A binder for this site on a bacterial Rieske domain-containing protein faced a mixed surface, where glutamates lay among prolines, valines and exposed backbone. Carboxylates and peptide groups are costly to strip of water, so the problem was to cover the nonpolar patches without leaving their polar neighbours unsatisfied.

Target sequence: MDDGFVRIASLAEVPDGEMRAYDLVAGRVALAHVENEMFAFSDECTHEGCSLAEGVLGEQEETVVCPCHGSEFDLRSGEPVEGPAEDPVPVFAVRVTDGWIEVRPATEA

Starting antibody Fv: VH: QVQLVQSGAEVKKPGASVKVSCKAFGYTFSDVKIHWVRQAPGQGLEWVGWIFTGNGTTNYAQKFQGRVTMTRDTSISTAYMELSRLRSDDTAVYYCARLIQGTAGLAIWGQGTMVTVSS VL: DIQMTQSPSSVSASVGDRVTIACRASESISNLLNWYQQRPGKAPQLLIYAASKLQSGVPSRFSGSGSGTDFTLTINSLQPEDFATYYCQQSRRFPLTFGGGTKLEIK

The predicted pose of the binder on its target:
């Protein structure tokens, strides 16, 4: 059944503790791999559009820190924890199937 | 054990500048915002600005724009705040502070540096 | 800038009392509200973040509630060490802004 998930990377491409960005038709998506859990979110920081995948995971591995001005977003909800960004980053459904990472991008409005 | 240790008290004349240091111990200094907050005697807390240690970018409260400069030296885990053209109403304790990332509040504070501006 | 209004400015209470301190933001700040305790001559210490989450090491007699514009810090069964000044602070947007403080004094 087509459930809207798109295969974007092998699991091996995103080691534990690391982040990667991938260009999809709907936009650039960041993947974060934390303790056998995969998170998917828009790679575009809502402050000035910097790549979140080029940043770091926060000290408690529950957030991502933007490399440009240090905006911090919750990995599960995309909500900003600390600015200068004021708006959430879109988060996406993600799963790992047979060693592949699949993401359901936002539907067009 | 995470600490921010600040430089000692300063006495300055109006028109001078002061540079306060804030050295981090027990924590990675990279990719954090170091905030500066001041408190005039008997008064509340006032945010001065921050520096992001990842690349040295800064954000200053408007009232300090043009008089404050924040820098950092990552090789010695130290942030600096310099305030120029001092006047008597700059007399305050100056604190550096930071979040523990993920907790949203300023969890780690330096001990404060008293800056006194008098003629 | 987001203005933070704190009330009361001071309160007298006895050990064992329950005290409530209010904080109001001039616009919605979601749950991005922090509470600090400051003892005389000391740096502020974080008590509560994200409106209601206790910072590590803070006694459970402290609690926070609220969202949007209206927030409350509650101290149950005051202890001698709780006589201090309390500040709220929003982290929704820069500049960070603090309430004017509430001085809690022994009766």
């Amino acid at each position: 059944m087509d459930d809207g998930f798109v295969r974007i990377a092998s699991l091996a491409e995103v080691p534990d503790g690391e982040m990667r960005a991938y260009d999809l038709v709907a936009g650039r998506v960041a993947l974060a791999h934390v303790e056998n859990e995969m998170f998917a979110f828009s790679d575009e920081c809502t402050h000035e559009g910097c790549s979140l995948a080029e940043g770091v995971l926060g000290e408690q591995e529950e957030t991502v820190v933007c490399p440009c001005h240090g905006s911090e977003f919750d990995l599960r909800s995309g909500e900003p924890v600390e600015g200068p960004a004021e708006d959430p980053v879109p988060v996406f459904a993600v799963r790992v199937t047979d060693g592949w990472i699949e993401v359901r991008p936002a539907t067009e409005a | 054990q995470v600490q921010l240790v600040q430089s000692g008290a300063e006495v300055k004349k109006p028109g001078a500048s002061v540079k306060v240091s804030c050295k981090a111990f027990g924590y990675t200094f990279s990719d954090v915002k170091i905030h500066w907050v001041r408190q005039a005697p008997g008064q509340g807390l006032e945010w001065v600005g921050w520096i992001f240690t990842g690349n040295g970018t800064t954000n200053y409260a408007q009232k300090f724009q043009g008089r404050v400069t924040m820098t950092r030296d990552t090789s010695i885990s130290t942030a600096y705040m310099e305030l120029s053209r001092l006047r008597s109403d700059d007399t305050a304790v100056y604190y550096c502070a930071r979040l523990i990332q993920g907790t949203a509040g300023l969890a780690i504070w330096g001990q404060g540096t008293m800056v006194t501006v008098s003629s | 800038d987001i203005q933070m209004t704190q009330s009361p400015s001071s309160v007298s209470a006895s050990v064992g009392d329950r005290v409530t301190i209010a904080c109001r933001a001039s616009e919605s700040i979601s749950n991005l509200l922090n509470w600090y305790q400051q003892r005389p001559g000391k740096a502020p210490q974080l008590l509560i973040y994200a409106a209601s989450k206790l910072q590590s090491g803070v006694p459970s007699r402290f609690s926070g509630s609220g969202s949007g514009t209206d927030f409350t810090l509650t101290i149950n069964s005051l202890q001698p060490e709780d006589f201090a000044t309390y500040y709220c602070q929003q982290s929704r947007r820069f500049p960070l802004t603090f309430g004017g403080g509430t001085k809690l004094e022994i009766k």

Every structure and outcome here was computed, and none came from an experiment. Numbering runs sequentially along each chain. Binder residues are marked VH or VL, and unmarked residues belong to the target. Each mutant was compared with the parent sequence, meaning the best design up to that point.

## Mutant 1: VH 52 and VL 32

VH F52->E replaced a CDR-H2 ring lying against P67, C68, H69 and G70, while VL L32->D replaced a CDR-L1 leucine that grazed P80 and V81. The pair underperformed badly in silico. No reliable pose emerged, but both carboxylates probably suited their largely nonpolar surroundings poorly, especially on an acidic target.

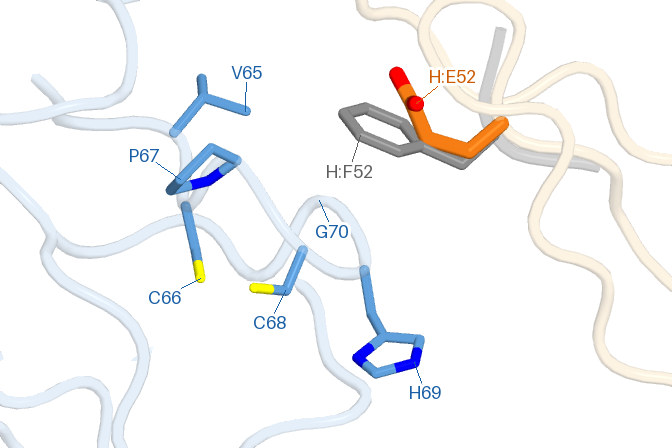
VH F52->E is overlaid on the parent pose near V65 through G70, with the old side chain gray, the new one orange and target residues blue. In every panel, a dashed line is a polar contact in that particular model; the text goes by what most predictions agree on, which may be fewer bonds.

## Mutant 2: VH 27

VH Y27->K changed a CDR-H1 tyrosine that only brushed E59. Predicted affinity fell steeply, and the complex could not be modelled with confidence. So faint a contact did not explain the loss, though the ring may have supported the shape of its own loop.

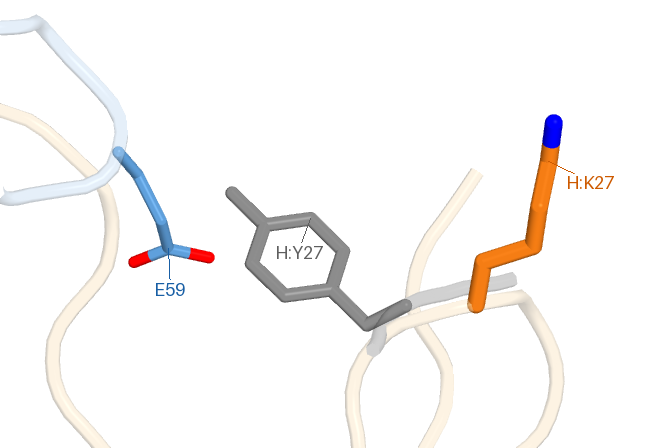
VH Y27->K is shown beside E59, superimposed on the parent pose.

## Mutant 3: VH 99

In CDR-H3, VH L99->R replaced a leucine resting against E82. This mutant was a far better predicted binder and became the parent sequence.

The arginine kept that packing and added salt bridges to E72 and E82. Nearby, VH K33 gained contacts with G70 and the H69 backbone, and VH Q101 reached V65, although VH W50 left H69. Arginine likely worked because its aliphatic stem did the leucine's job while its tip compensated the acids.

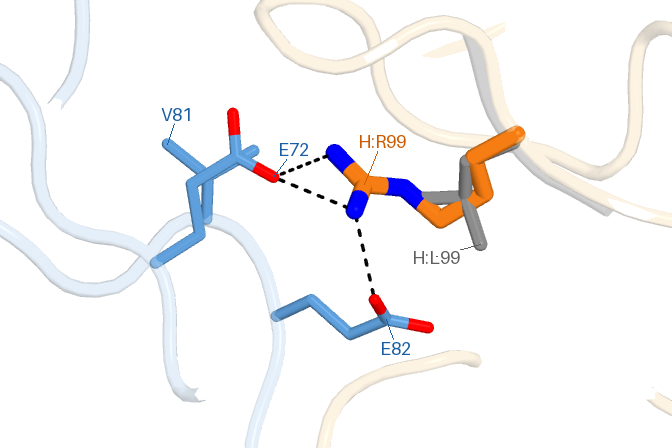
VH L99->R appears with E72, V81 and E82.

## Mutant 4: VH 33 and VH 101

VH K33->N altered a CDR-H1 lysine that salt-bridged E82 and hydrogen-bonded to the backbone of H69, G70 and G83. VH Q101->H altered a CDR-H3 residue nestled against G58, E59, V65 and E72. The modelled interface deteriorated sharply.

The histidine preserved the packing and made backbone hydrogen bonds to E59 and Q60, whereas the asparagine hardly reached the target. Losing the lysine's length and charge seemed the likelier cause, although neither substitution was tested alone.

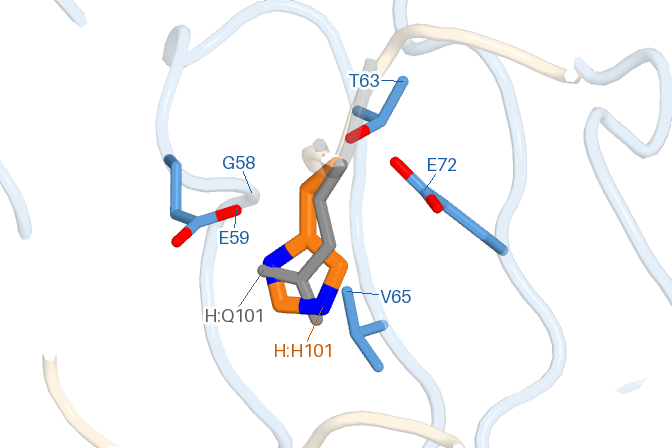
VH Q101->H is drawn among G58, E59, T63, V65 and E72.

## Mutant 5: VH 104 and VL 32

VH A104->R in CDR-H3 and VL L32->Y in CDR-L1 each replaced a residue in marginal contact with V81. Together they outperformed the parent sequence in silico, and both were carried forward.

The arginine lay against V81, and the tyrosine hydrogen-bonded to the P80 backbone. VH F52 lost contact with P67, as did VH Q101 with V65. The longer side chains plausibly closed a gap at this edge, but their contributions could not be separated.

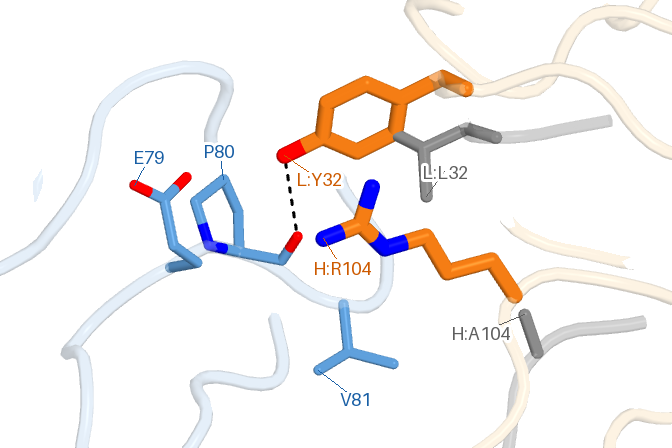
VL L32->Y and VH A104->R are shown near E79, P80 and V81.

## Mutant 6: VH 99 and VL 93

VH R99->F exchanged the arginine bridging E72 and E82, and VL R93->N exchanged the CDR-L3 arginine paired with E86. The combination was predicted to be very harmful.

The phenylalanine still touched E82 and the asparagine hydrogen-bonded to E86, but the salt bridges were gone. VH Q101 also shifted from E72 toward Q60, E62 and T63. Neutral contacts apparently could not stand in for charge pairing.

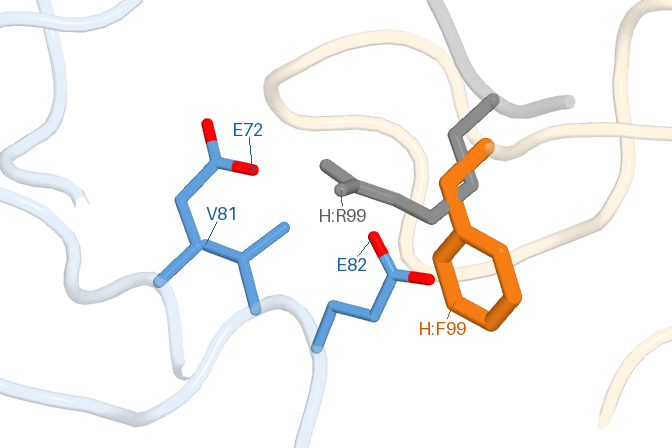
VH R99->F is pictured with E72, V81 and E82.

## Mutant 7: VH 101 and VL 32

VH Q101->N shortened the glutamine that contacted G58, E59 and E72 and bonded to the E59 backbone. VL Y32->V replaced the partner of the P80 backbone. The result was a much poorer predicted binder.

The asparagine merely skimmed Q60, and the valine had no lasting target contact. Gains elsewhere, including a salt bridge from VL R92 to E86, did not compensate. Both new side chains were probably too short.

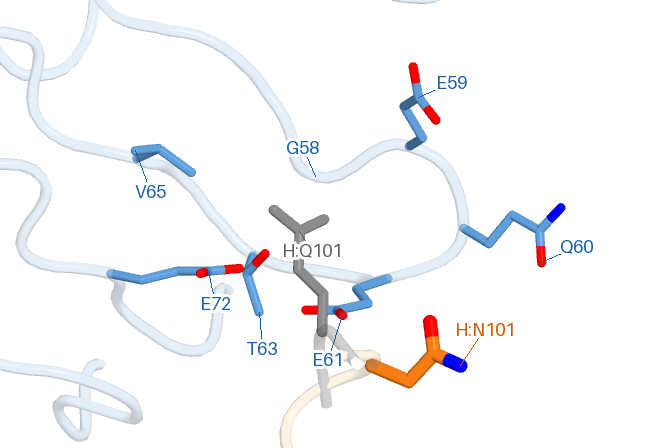
VH Q101->N is shown with nearby residues including G58, E59, Q60 and E72.

## Mutant 8: VH 33 and VH 101

Here VH K33->N came with VH Q101->R. The lysine had held E82 and the backbone of G70 and G83, and the glutamine had fitted against G58, E59 and E72. Predicted affinity dropped heavily, with no trustworthy pose. Net charge was unchanged, which suggested that the placement of a positive group mattered more than the total.

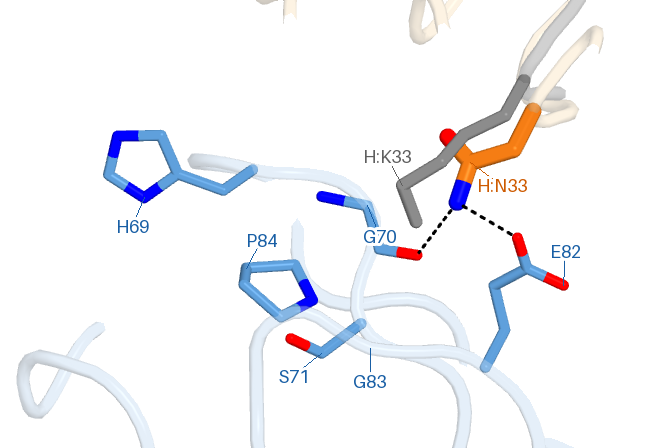
VH K33->N appears amid H69, G70, S71, E82, G83 and P84.

## Mutant 9: VL 94

VL F94->V trimmed the CDR-L3 side chain covering E82, G83 and P84. This alone made the modelled interface much worse. Valine kept no stable contact with the target. Glycine and proline offer a good surface for a flat ring, and a small branched residue presumably could not span the distance.

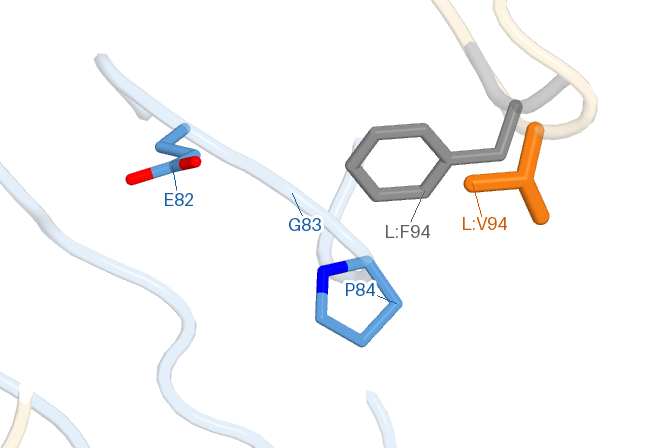
VL F94->V is drawn beside E82, G83 and P84.

## Mutant 10: VH 52 and VL 32

VH F52->Y added a hydroxyl to the ring on V65, H69 and G70, and VL Y32->W enlarged the residue bonded to the P80 backbone. The mutant underperformed by a wide margin in silico.

The new tyrosine kept the same neighbours, while the tryptophan leaned on P80 and V81 without the hydrogen bond. VH Q101 lost its E72 contact and its bond to the E59 backbone. The missing bonds or a poorly accommodated hydroxyl could have been responsible.

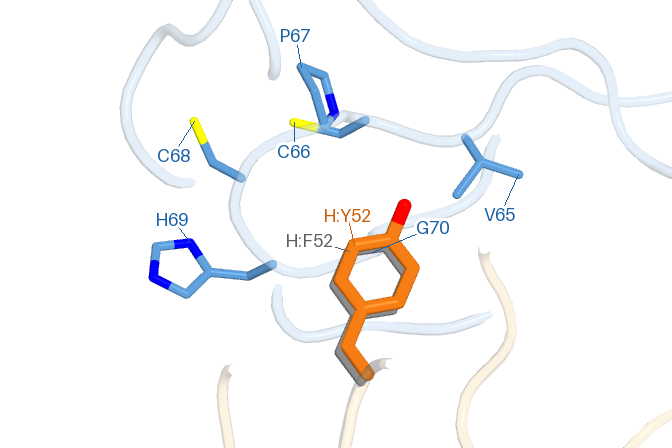
VH F52->Y is shown against the stretch from V65 to G70.

## Mutant 11: VH 35 and VH 103

VH H35->N changed a CDR-H1 histidine hydrogen-bonded to E82, and VH T103->R changed a CDR-H3 threonine that scarcely met V81. Predicted affinity rose, and both substitutions entered the parent sequence.

The arginine formed a salt bridge with E62, while the asparagine made no persistent target contact. VH Y27 settled against E59, and VH F52 regained P67. Engaging another acid may have outweighed the lost bond, since E82 still had VH K33 and VH R99, but neither substitution was isolated.

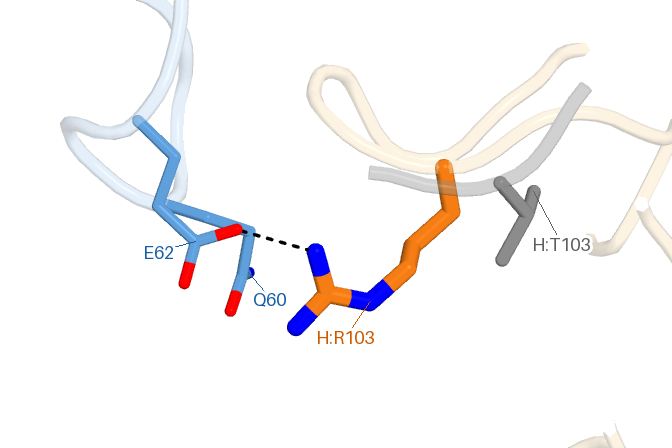
VH T103->R is pictured with Q60 and E62.

## Mutant 12: VH 55 and VH 57

In CDR-H2, VH N55->M replaced a hydrogen-bond partner of the C68 backbone, and VH T57->H replaced a residue touching H69. This was a poorer predicted binder.

Methionine lay against P67 and C68, and histidine stayed on H69, but the salt bridge from VH R103 to E62 disappeared. The added packing seemingly did not repay the lost polar interactions.

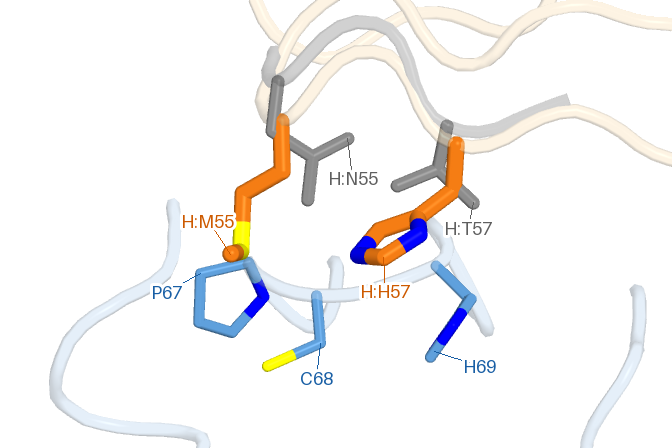
VH N55->M and VH T57->H appear beside P67, C68 and H69.

## Mutant 13: VH 52 and VL 32

VH F52->M swapped the ring covering V65 and P67 through G70 for a flexible chain, while VL Y32->F removed the hydroxyl from the tyrosine bonded to P80. The pair was predicted to be strongly harmful and gave no dependable pose. Hydrophobicity alone was probably insufficient where the parent sequence offered a flat face and a hydrogen bond.

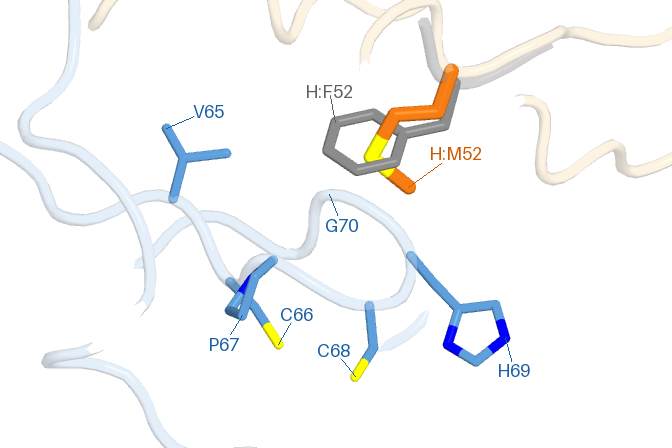
VH F52->M is overlaid on the parent pose next to V65 through G70.

## Mutant 14: VH 101 and VH 104

VH Q101->K replaced the glutamine that touched G58 and E72 and hydrogen-bonded with E59. VH R104->F replaced an arginine by then only lightly touching P80 and V81. Computed affinity fell a long way.

The pose was too uncertain to read. Lysine cannot reproduce an amide's bonding pattern, and phenylalanine removed a positive charge near an acidic surface, so either could have contributed.

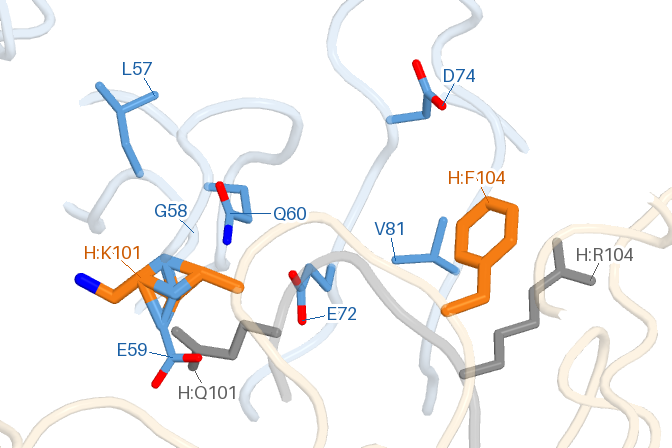
VH Q101->K and VH R104->F are shown with residues including G58, E59, E72 and V81.

## Mutant 15: VH 33 and VH 52

VH K33->D reversed the charge paired with E82, and VH F52->P replaced the ring over V65 and P67 through G70. In silico the mutant underperformed severely, leaving no credible pose. Aspartate would be expected to repel E82, while proline gave up aromatic surface and may have distorted CDR-H2.

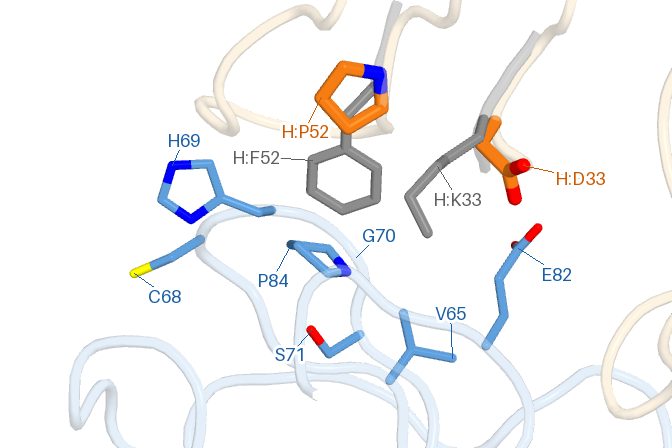
VH F52->P and VH K33->D are superimposed on the parent pose near V65, C68, H69, G70 and E82.

## Mutant 16: VH 98

At the base of CDR-H3, VH R98->Y replaced an arginine salt-bridged to E59. The substitution was predicted to be highly harmful, and the binder could not be placed reliably. Loss of the charge pair was the simplest explanation, though arginine here also often helps to organize the loop.

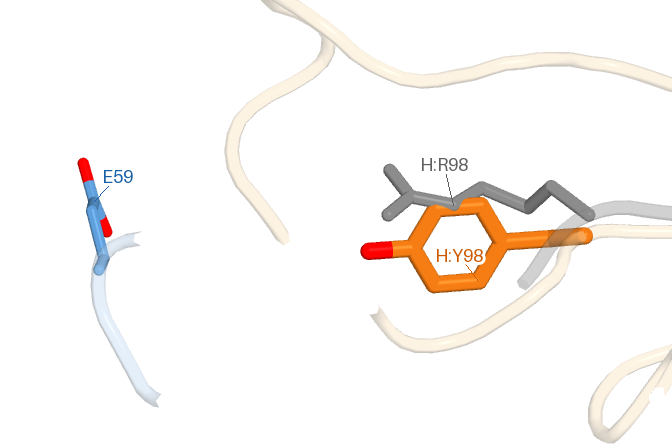
VH R98->Y is drawn with E59.

## Mutant 17: VH 99 and VL 93

VH R99->K changed the salt-bridge partner of E72 and E82, and VL R93->H changed that of E86. The modelled interface deteriorated.

Lysine retained the bridges, while histidine touched and hydrogen-bonded to E86 without one. VH Y27 lost contact with E59, and VL F94 with E82. The setback was milder than in mutant 6, consistent with a benefit from keeping a charge at VH 99.

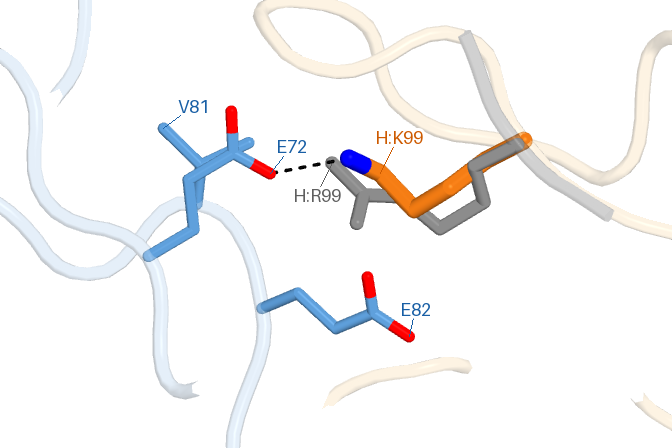
VH R99->K appears alongside E72, V81 and E82.

## The best design and what the predictions favored

Mutant 11 was the best overall and a far better predicted binder than the start. It carried VH H35->N, VH L99->R, VH T103->R, VH A104->R and VL L32->Y, and its interface was modelled with confidence.

Final sequence: VH: QVQLVQSGAEVKKPGASVKVSCKAFGYTFSDVKINWVRQAPGQGLEWVGWIFTGNGTTNYAQKFQGRVTMTRDTSISTAYMELSRLRSDDTAVYYCARRIQGRRGLAIWGQGTMVTVSS VL: DIQMTQSPSSVSASVGDRVTIACRASESISNYLNWYQQRPGKAPQLLIYAASKLQSGVPSRFSGSGSGTDFTLTINSLQPEDFATYYCQQSRRFPLTFGGGTKLEIK

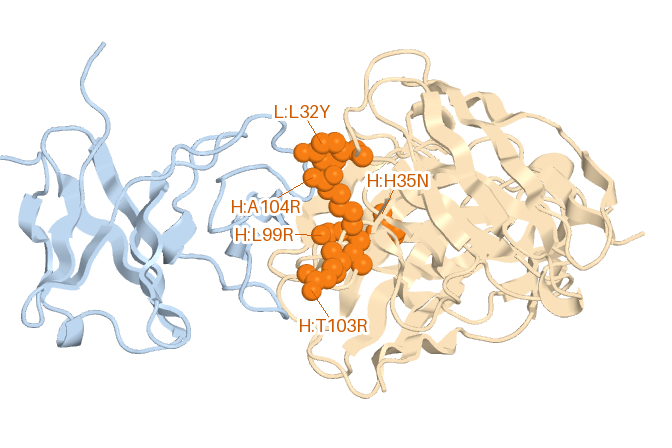
The whole final complex is shown with the target pale blue, the binder pale orange and side chains that differ from the start as orange spheres.

The predictions favored long, positive side chains placed against particular glutamates: VH K33 at E82, VH R98 at E59, VH R99 between E72 and E82, VH R103 at E62 and VL R93 at E86. The evidence was cleanest for VH 98 and VH 99, each of which was changed alone.

Between the acids, the models preferred phenylalanine at VH 52 over the P67 to G70 loop and at VL 94 over G83 and P84. They also favored polar groups able to reach the target backbone, namely VH Q101 at E59, VH N55 at C68 and VL Y32 at P80. Apart from VL 94, these preferences rested on paired substitutions.

The changes to avoid, by these predictions, were adding acids at the interface, shrinking the main contact residues and trading backbone hydrogen bonds for bulk. Positive charge was no general remedy either, since lysine at VH 27 and the mutants with lysine or arginine at VH 101 all fared much worse. It was most clearly favored where it could reach a carboxylate while preserving the packing already there.